# Editing an antibody Fv against a BrnT family toxin

A phenylalanine on one strand of the target, flanked by other nonpolar side chains, marked the site of this design run. The target was a BrnT family toxin from Sphingomonadaceae, and the binder was an antibody Fv. All structures and binding outcomes here were computed, with no measurements behind them.

Target sequence: MIIVWDEPKRQANLVEHGIDFADMGAGFFLSVLVIPAMDGRFAAIGEMHGTITVIFAAVGTEGVSLIFARPASITKPSLLP

Starting Fv: VH: QVQLQQSGPGLVKPSGTLSLTCAVSGASINPLDQLSWVRQSPGRGLEWIGGIIPEDITSYSPSLKSRVTMSVDQPKNQFSLHLTSVTAADTAVYYCARKYKRSVYWGQGTLVTVSS VL: DIQLTQSPSSLSVSVGDRVTITCRASQAIIFLLAWYQQKPGKAPKLLLYAADNLQSGVPSRFSGSGSGTDFTLTISSLQPEDFATYYCQHLTLNGFFGGGTKVEIK

Co-folded model of the target and the binder:
């Protein structure tokens, strides 16, 4: 699995939510809940120093593009931007 | 050890309501659970009925959406399936399932027959 | 909604044969696929998670491959206990199943 992102989005996400896309490994995606999201994207809900919600999309057949990550609400982790 | 124990009637009259309950032991139902119901008609494959992330989101199969309701009773550590207006086509073995991280736990299965 | 198409629908094989089962998704699903084994009268058993990750206690003769739309379950040398029906499932809240592949003795 290849994990990619847009670097300005990585910087913004780190500033706004304290989550760095660069710290996210393939192992995170092996233990998450996944919900379909808008525009063919997906939401992953999992543990990375607390519960987080990650929006991602397919890149080709083997890659994921990280779009957005935030701390999840404990009561409604699936709430998305 | 996590276990899922199903209960509910195995015989339902046409036009009635199918109601099943799945009791979870060995773990508490929590917001990282994916709870689901799956059925299997005689001689056919597995059919996903619906899924719940507790207190967050519920999703139903489009073919059953108008007749299905699923719910979670967290105090009792149980989740339930209700399917209304049943016909012979709803005769199947019904399974509950709990997905937590990489683990999937299944109930024992309940044969529900829709017959007069 | 995703459709999963398994092929073949059934196989007639002998102990020791290499078995290959395919699952094709109607849209790209990356690695979001699980494989199950089901024997008559029993609940399904998870074999592989996220396309190619072997579950604990599952024999190493089982393996998975693929990503995107085309996925394969392989049994390298079929054993007597492997005669069963195999299903793929989409690994999201909307957990649709493939139609199944029945592996029978020749």
């Amino acid at each position: 699995m290849i994990i990619v992102w847009d670097e300005p989005k990585r910087q913004a996400n780190l500033v706004e939510h304290g989550i760095d896309f660069a710290d996210m490994g393939a192992g995170f995606f092996l233990s998450v809940l996944v919900i379909p999201a808008m525009d063919g994207r997906f939401a992953a809900i999992g543990e990375m120093h607390g519960t987080i919600t990650v929006i991602f999309a397919a890149v080709g057949t083997e890659g994921v593009s990280l779009i957005f990550a935030r701390p999840a609400s404990i009561t409604k982790p699936s709430l998305l931007p | 050890q996590v276990q899922l124990q199903q209960s509910g009637p195995g015989l339902v009259k046409p036009s009635g309501t199918l109601s099943l309950t799945c009791a979870v032991s060995g773990a508490s139902i929590n917001p990282l659970d994916q709870l689901s119901w799956v059925r299997q008609s005689p001689g056919r494959g597995l059919e996903w009925i619906g899924g719940i992330i507790p207190e967050d989101i519920t999703s139903y199969s489009p073919s059953l959406k108008s007749r299905v309701t699923m719910s979670v009773d967290q105090p009792k550590n149980q989740f339930s399936l209700h399917l209304t207006s049943v016909t012979a086509a709803d005769t199947a073995v019904y399974y509950c399932a709990r997905k937590y991280k990489r683990s999937v736990y299944w109930g024992q299965g309940t044969l529900v027959t829709v017959s007069s | 909604d995703i459709q999963l198409t398994q092929s073949p629908s059934s196989l007639s094989v002998s102990v020791g044969d290499r078995v290959t089962i395919t699952c094709r998704a109607s849209q790209a699903i990356i690695f979001l696929l699980a494989w199950y084994q089901q024997k008559p009268g029993k609940a399904p058993k998870l074999l592989l998670y996220a396309a190619d990750n072997l579950q604990s206690g599952v024999p190493s003769r089982f393996s998975g491959s693929g990503s995107g739309t085309d996925f394969t379950l392989t049994i390298s040398s079929l054993q007597p206990e492997d005669f069963a029906t195999y299903y793929c499932q989409h690994l999201t809240l909307n957990g649709f199943f493939g139609g199944g592949t029945k592996v029978e003795i020749k």

Numbering runs sequentially along each chain, not by an antibody scheme. Initially, light-chain CDR-L1 and CDR-L3 covered that phenylalanine, target Phe42, while heavy-chain CDR-H2 lay against target Leu33 and Ile35. Each candidate was made from the current lead, the best design so far.

## Candidate 1: heavy-chain Leu32Ala

Introducing heavy-chain Leu32Ala sharply decreased predicted affinity. This CDR-H1 leucine had rested against target Glu47, and with alanine the complex could not be modelled reliably. The position probably needed more bulk than a methyl group.

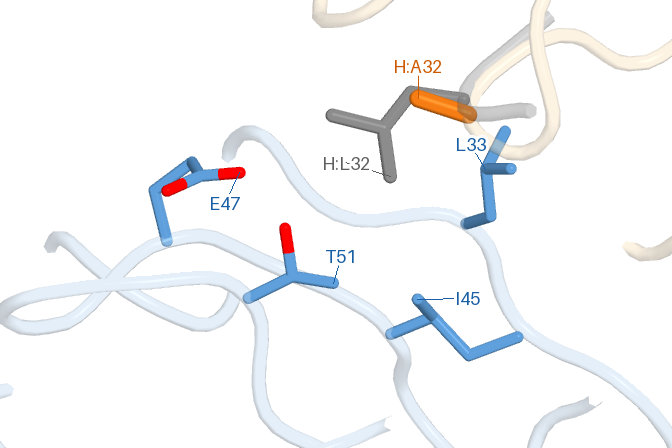
Heavy-chain Leu32Ala, with the old side chain gray, the new one orange, and target Leu33, Ile45, Glu47 and Thr51 blue. The close-ups each come from a single predicted structure, whose polar contacts are dashed; the text counts only contacts that most of the models share.

## Candidate 2: light-chain Ile30Ala

The bottom line on light-chain Ile30Ala was greatly improved predicted binding. In CDR-L1, isoleucine had contacted target Phe42, Phe56, Ala58 and Val64. Alanine kept Ala58 and formed a backbone hydrogen bond with target Gly60. Light-chain Leu32 now reached target Phe56, and the light-chain Gly66 backbone bonded to target Thr61. The smaller side chain may have let the loop settle closer. This became the current lead.

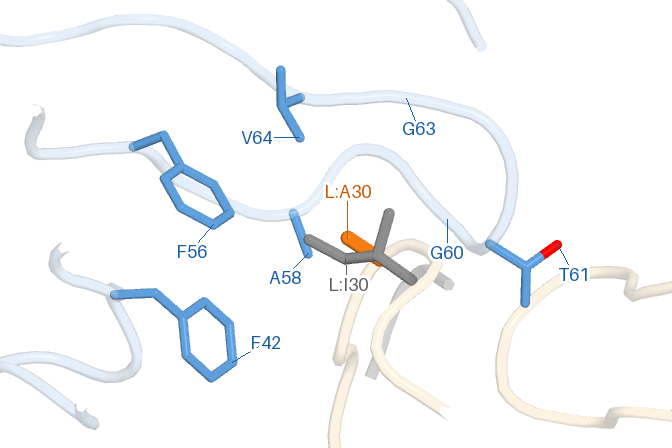
Light-chain Ile30Ala beside target Phe42, Phe56, Ala58, Gly60 and Val64.

## Candidate 3: light-chain Ala30Gln and Phe31Leu

The light-chain Ala30Gln and Phe31Leu variant, set against the current lead, was a much weaker predicted binder. Alanine had adjoined target Ala58, and phenylalanine had met target Met1, Phe29 and Val64. No dependable arrangement emerged for the variant. Glutamine may have crowded the loop, or leucine may have replaced the ring poorly.

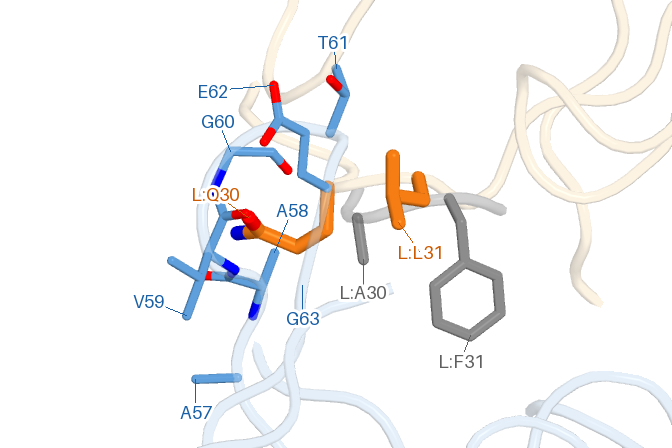
Light-chain Ala30Gln and Phe31Leu, laid onto the earlier design's pose, near target Ala58, Gly60 and Thr61.

## Candidate 4: light-chain Ala28Lys

Light-chain Ala28Lys was computed to be strongly unfavorable for binding. This CDR-L1 alanine had grazed target Phe42 and Ala58, and lysine left the binder's placement uncertain. A long, charged side chain plausibly suited that nonpolar edge poorly.

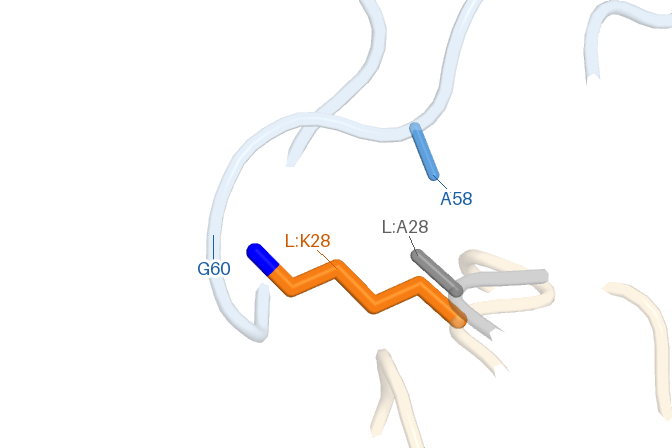
Light-chain Ala28Lys near target Ala58 and Gly60.

## Candidate 5: heavy-chain Asp33Met and light-chain Leu32Trp

Introducing heavy-chain Asp33Met with light-chain Leu32Trp greatly lowered modelled affinity. The aspartate had only brushed target Leu33, whereas the leucine had nestled among target Val34, Phe42 and Phe56. No trustworthy complex resulted. Tryptophan may have overfilled that patch, although methionine could also have contributed.

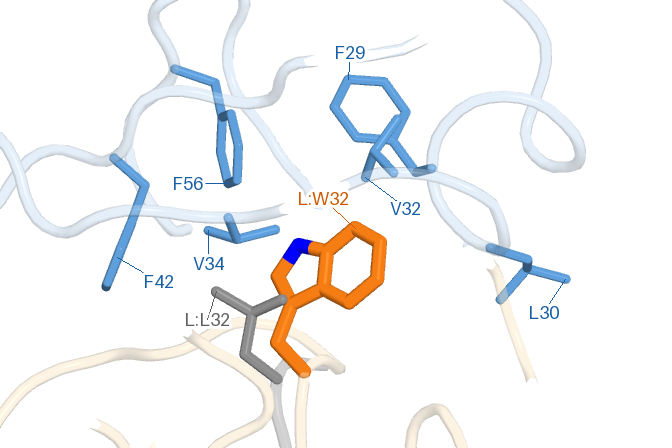
Light-chain Leu32Trp, laid onto the earlier design's pose, among target Val34, Phe42 and Phe56.

## Candidate 6: light-chain Ala50Gln

For light-chain Ala50Gln, the bottom line was essentially unaffected predicted binding. The CDR-L2 alanine had skimmed target Leu30, while glutamine hydrogen-bonded to the target Phe29 backbone. Elsewhere, bonds to the target Val32 and Gly60 backbones disappeared, as did packing against target Glu47, perhaps cancelling the gain. The edit was not kept.

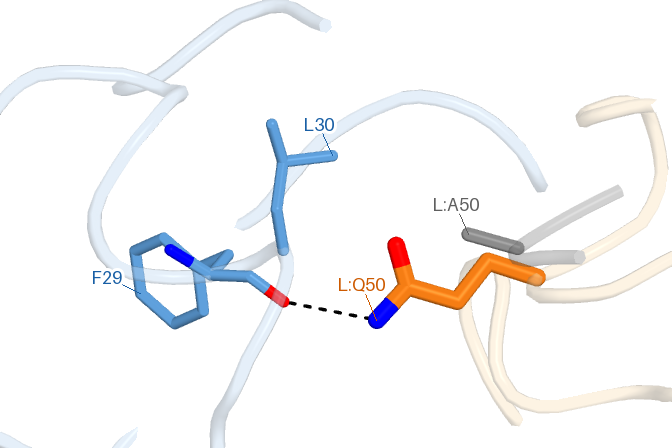
Light-chain Ala50Gln beside target Phe29 and Leu30.

## Candidate 7: heavy-chain Leu32Gly and light-chain Tyr49Trp

The variant with heavy-chain Leu32Gly and light-chain Tyr49Trp was predicted to bind far more weakly than the current lead. Leucine had touched target Leu33 and Glu47, and the framework tyrosine had covered target Leu30. The new contacts could not be established. Losing the leucine echoed the earlier alanine result, but the bulkier tryptophan could not be ruled out as a cause.

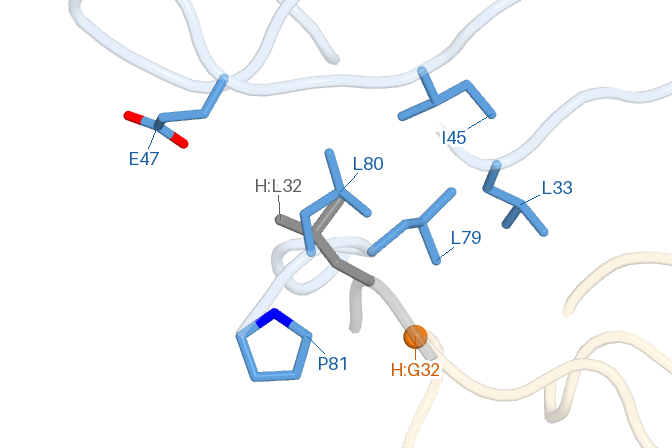
Heavy-chain Leu32Gly near target Leu33, Ile45 and Glu47.

## Candidate 8: heavy-chain Gln34Thr

Against this target, heavy-chain Gln34Thr was predicted to be highly unfavorable. Both residues made only glancing contact with target Leu33 from CDR-H1, but hydrogen bonds to the backbones of target Val32, Gly60 and Ser78 were lost elsewhere. The shorter, branched threonine may have shifted neighboring loops; its own contact did not explain the drop.

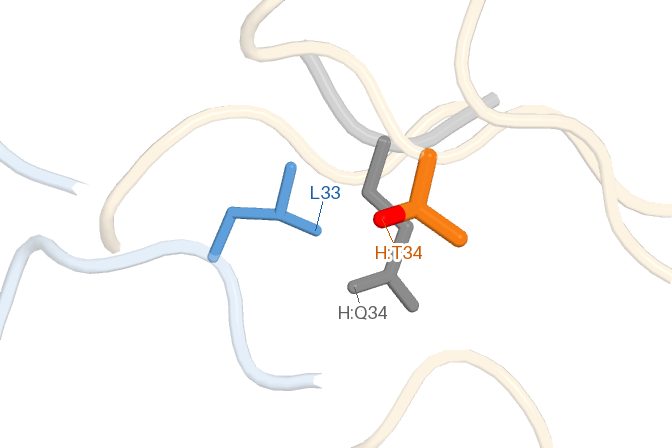
Heavy-chain Gln34Thr beside target Leu33.

## Candidate 9: light-chain Asn53Trp and Asn94Trp

Introducing light-chain Asn53Trp and Asn94Trp steeply reduced expected affinity. Asn53 in CDR-L2 had lain against target Leu30, and Asn94 in CDR-L3 against target Pro36. The variant found no convincing fit. Either position may have lacked room for a large ring in place of a compact amide.

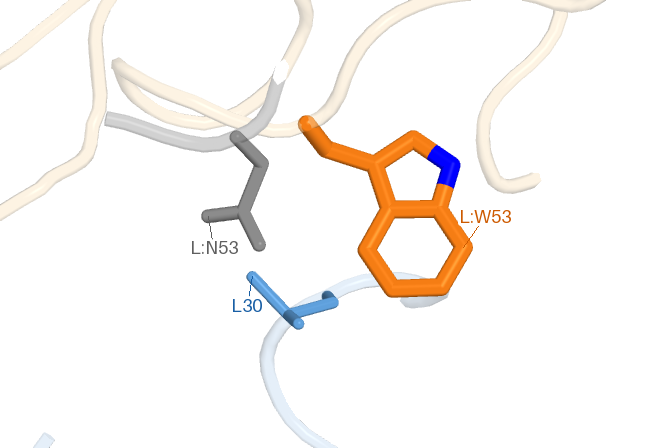
Light-chain Asn53Trp beside target Leu30.

## Candidate 10: heavy-chain Glu55Asn

The verdict on heavy-chain Glu55Asn was improved predicted binding. In CDR-H2, glutamate had lightly touched target Thr75, and asparagine brushed both Thr75 and Lys76. Heavy-chain Arg102 lost its packing against target Leu30. A shorter, neutral side chain may have suited this rim, though the contacts offered no clear explanation. The edit joined light-chain Ile30Ala in the current lead.

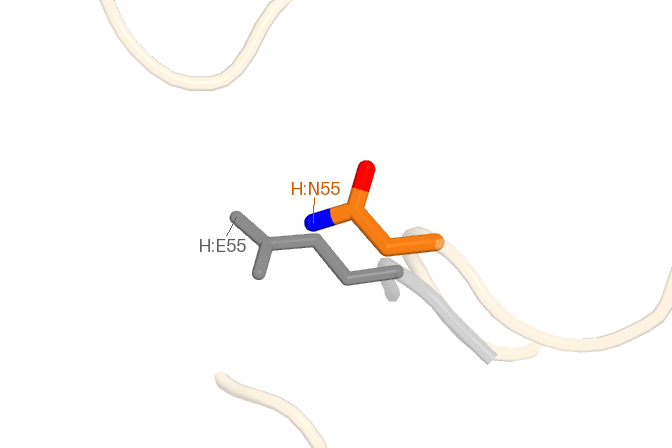
Heavy-chain Glu55Asn, with no target residue close enough to be drawn.

## Candidate 11: light-chain Ala30Leu

Set against the current lead, the light-chain Ala30Leu variant was a far weaker modelled binder. Leucine reached target Phe42 and Phe56, as isoleucine had, but the backbone bond with target Gly60 vanished, along with the bond from light-chain Gly66 to target Thr61. Bulk here again appeared to hold the loop away, despite adding hydrophobic contact.

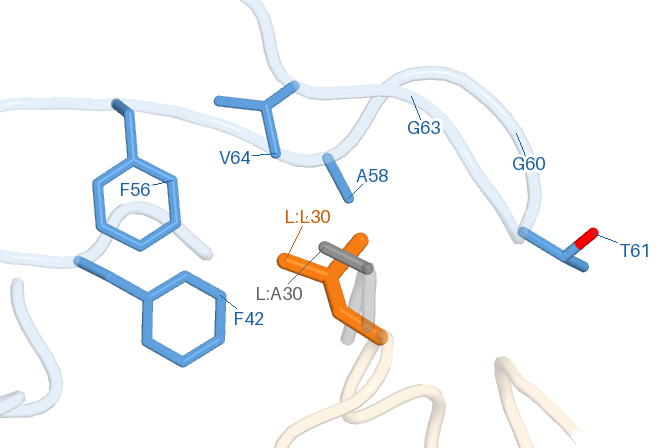
Light-chain Ala30Leu beside target Phe42, Phe56, Ala58, Gly60 and Thr61.

## Candidate 12: heavy-chain Asp33Ser and light-chain Phe31Tyr

Heavy-chain Asp33Ser with light-chain Phe31Tyr was computed to be favorable for binding. Serine gave up aspartate's faint contact with target Leu33. Tyrosine retained target Met1, Phe29 and Val64, added Phe56, and hydrogen-bonded to the Phe29 backbone, presumably through its hydroxyl.

Heavy-chain Arg102 regained target Leu30 and bonded to target Ser31, while light-chain backbone bonds from Ala30 to target Gly60, and from Ser67 and Gly68 to target Thr61, were lost. Tyrosine offered the more visible explanation, but neither edit was tested alone. Both entered the current lead.

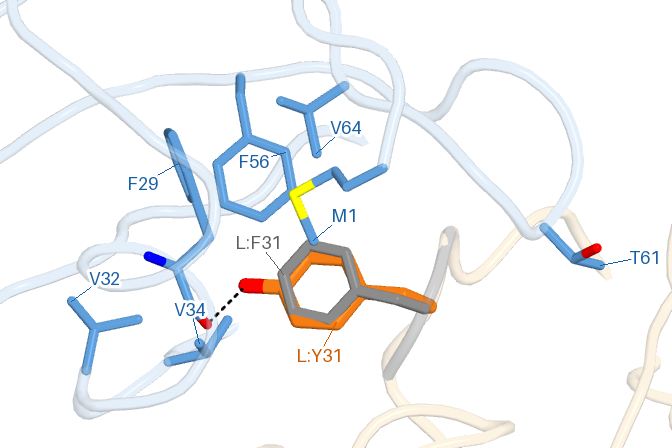
Light-chain Phe31Tyr among target Met1, Phe29, Phe56 and Val64.

## Candidate 13: heavy-chain Asp56Glu

Introducing heavy-chain Asp56Glu left predicted affinity about unchanged. The CDR-H2 aspartate had skirted target Thr75, Lys76 and Pro77, and glutamate lay just as loosely by Ser73, Ile74 and Lys76. Heavy-chain Arg102 lost its bond to target Ser31. This peripheral position seemed to accept either acid, and aspartate stayed.

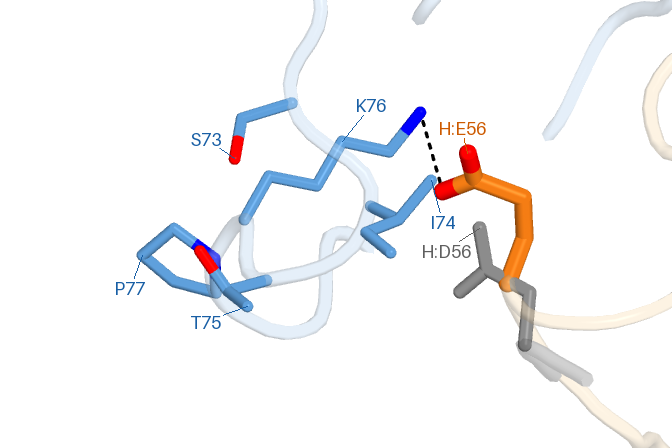
Heavy-chain Asp56Glu near target Ser73 through Pro77.

## Candidate 14: light-chain Ile29Phe and Thr92Tyr

The bottom line on light-chain Ile29Phe with Thr92Tyr was much poorer predicted binding. Isoleucine in CDR-L1 had pressed against target Phe42, which its replacement scarcely reached. In CDR-L3, tyrosine kept threonine's contacts with target Val34 and Phe42 but lost Pro36. Light-chain Leu32 and Asn94 also parted from target Phe42 and Pro36, respectively, although heavy-chain Leu32 gained target Ile45. One or both new rings probably disturbed a closely fitted surface.

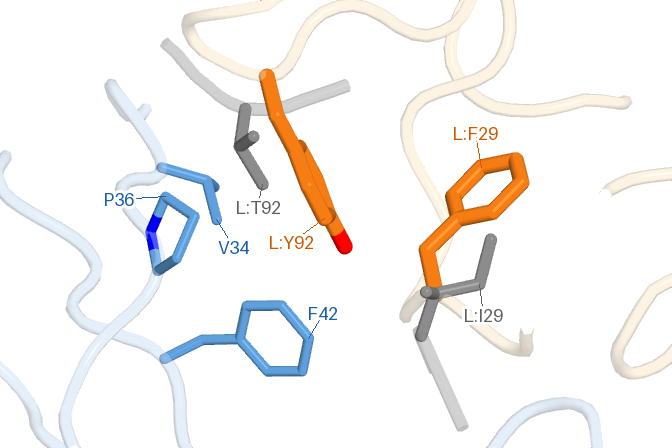
Light-chain Thr92Tyr and Ile29Phe near target Val34, Pro36 and Phe42.

## Candidate 15: heavy-chain Leu32Ile

The heavy-chain Leu32Ile variant was predicted to bind about as well as the current lead. Leucine's packing against target Glu47 gave way to light contacts with Leu33, Glu47, Thr51 and Leu80. Heavy-chain Lys99 gained target Leu33, while heavy-chain Arg102 lost its bond to target Ser31. Similar nonpolar bulk apparently sufficed where alanine had not. Leucine was retained.

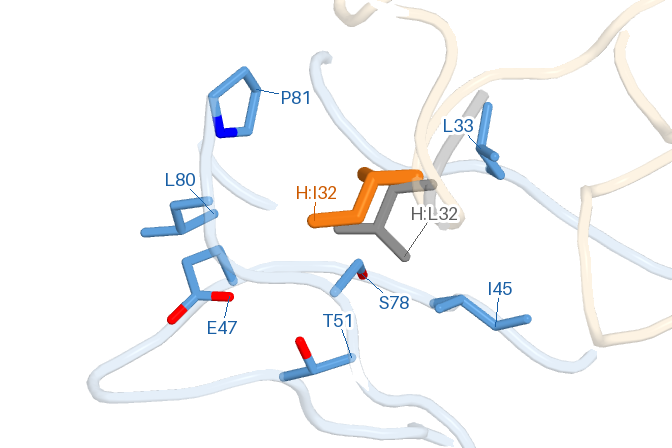
Heavy-chain Leu32Ile near target Leu33, Glu47, Thr51 and Leu80.

## The resulting design

The best design was candidate 12, carrying heavy-chain Asp33Ser and Glu55Asn with light-chain Ile30Ala and Phe31Tyr. Its interface was confidently modelled, and its predicted binding was far better than at the start.

Final Fv: VH: QVQLQQSGPGLVKPSGTLSLTCAVSGASINPLSQLSWVRQSPGRGLEWIGGIIPNDITSYSPSLKSRVTMSVDQPKNQFSLHLTSVTAADTAVYYCARKYKRSVYWGQGTLVTVSS VL: DIQLTQSPSSLSVSVGDRVTITCRASQAIAYLLAWYQQKPGKAPKLLLYAADNLQSGVPSRFSGSGSGTDFTLTISSLQPEDFATYYCQHLTLNGFFGGGTKVEIK

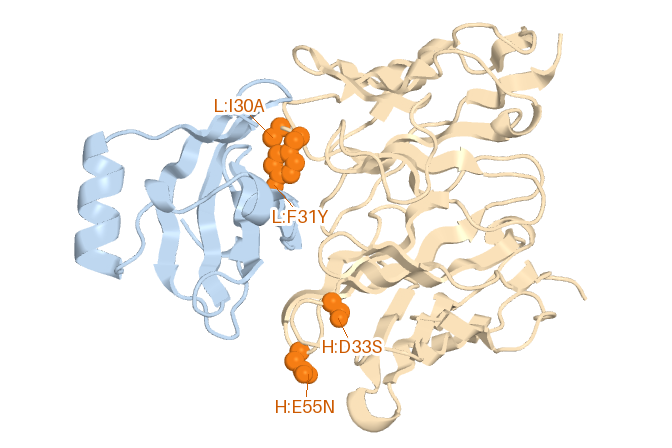
The final complex, with the target pale blue, the binder pale orange, and side chains differing from the start as orange spheres.

## What this target wanted from a binder

The predictions favored a closely fitted CDR-L1 over the target's hydrophobic patch. On the light chain, that meant small Ala30 beside target Ala58, aromatic Tyr31 against target Phe29 and Phe56, and aliphatic Ile29 and Leu32 on target Phe42. Compact light-chain Thr92 and Asn94 covered target Pro36, light-chain Tyr49 and Asn53 met target Leu30, and light-chain Leu93 paired its backbone with target Val34.

On the heavy chain, they favored leucine or isoleucine at 32, glutamine over threonine at 34, and asparagine over glutamate at 55, with either acid at 56. Heavy-chain Ile53 covered target Leu33 and Ile35, while heavy-chain Lys99, Lys101 and Arg102 lined target Leu30 through Val32.

The predictions argued against enlarging light-chain Ala30, placing lysine at light-chain 28, or shrinking heavy-chain Leu32. Every candidate that added tryptophan or put rings at nonaromatic positions also fared much worse, though always with paired edits, so that caution was less certain for any single position.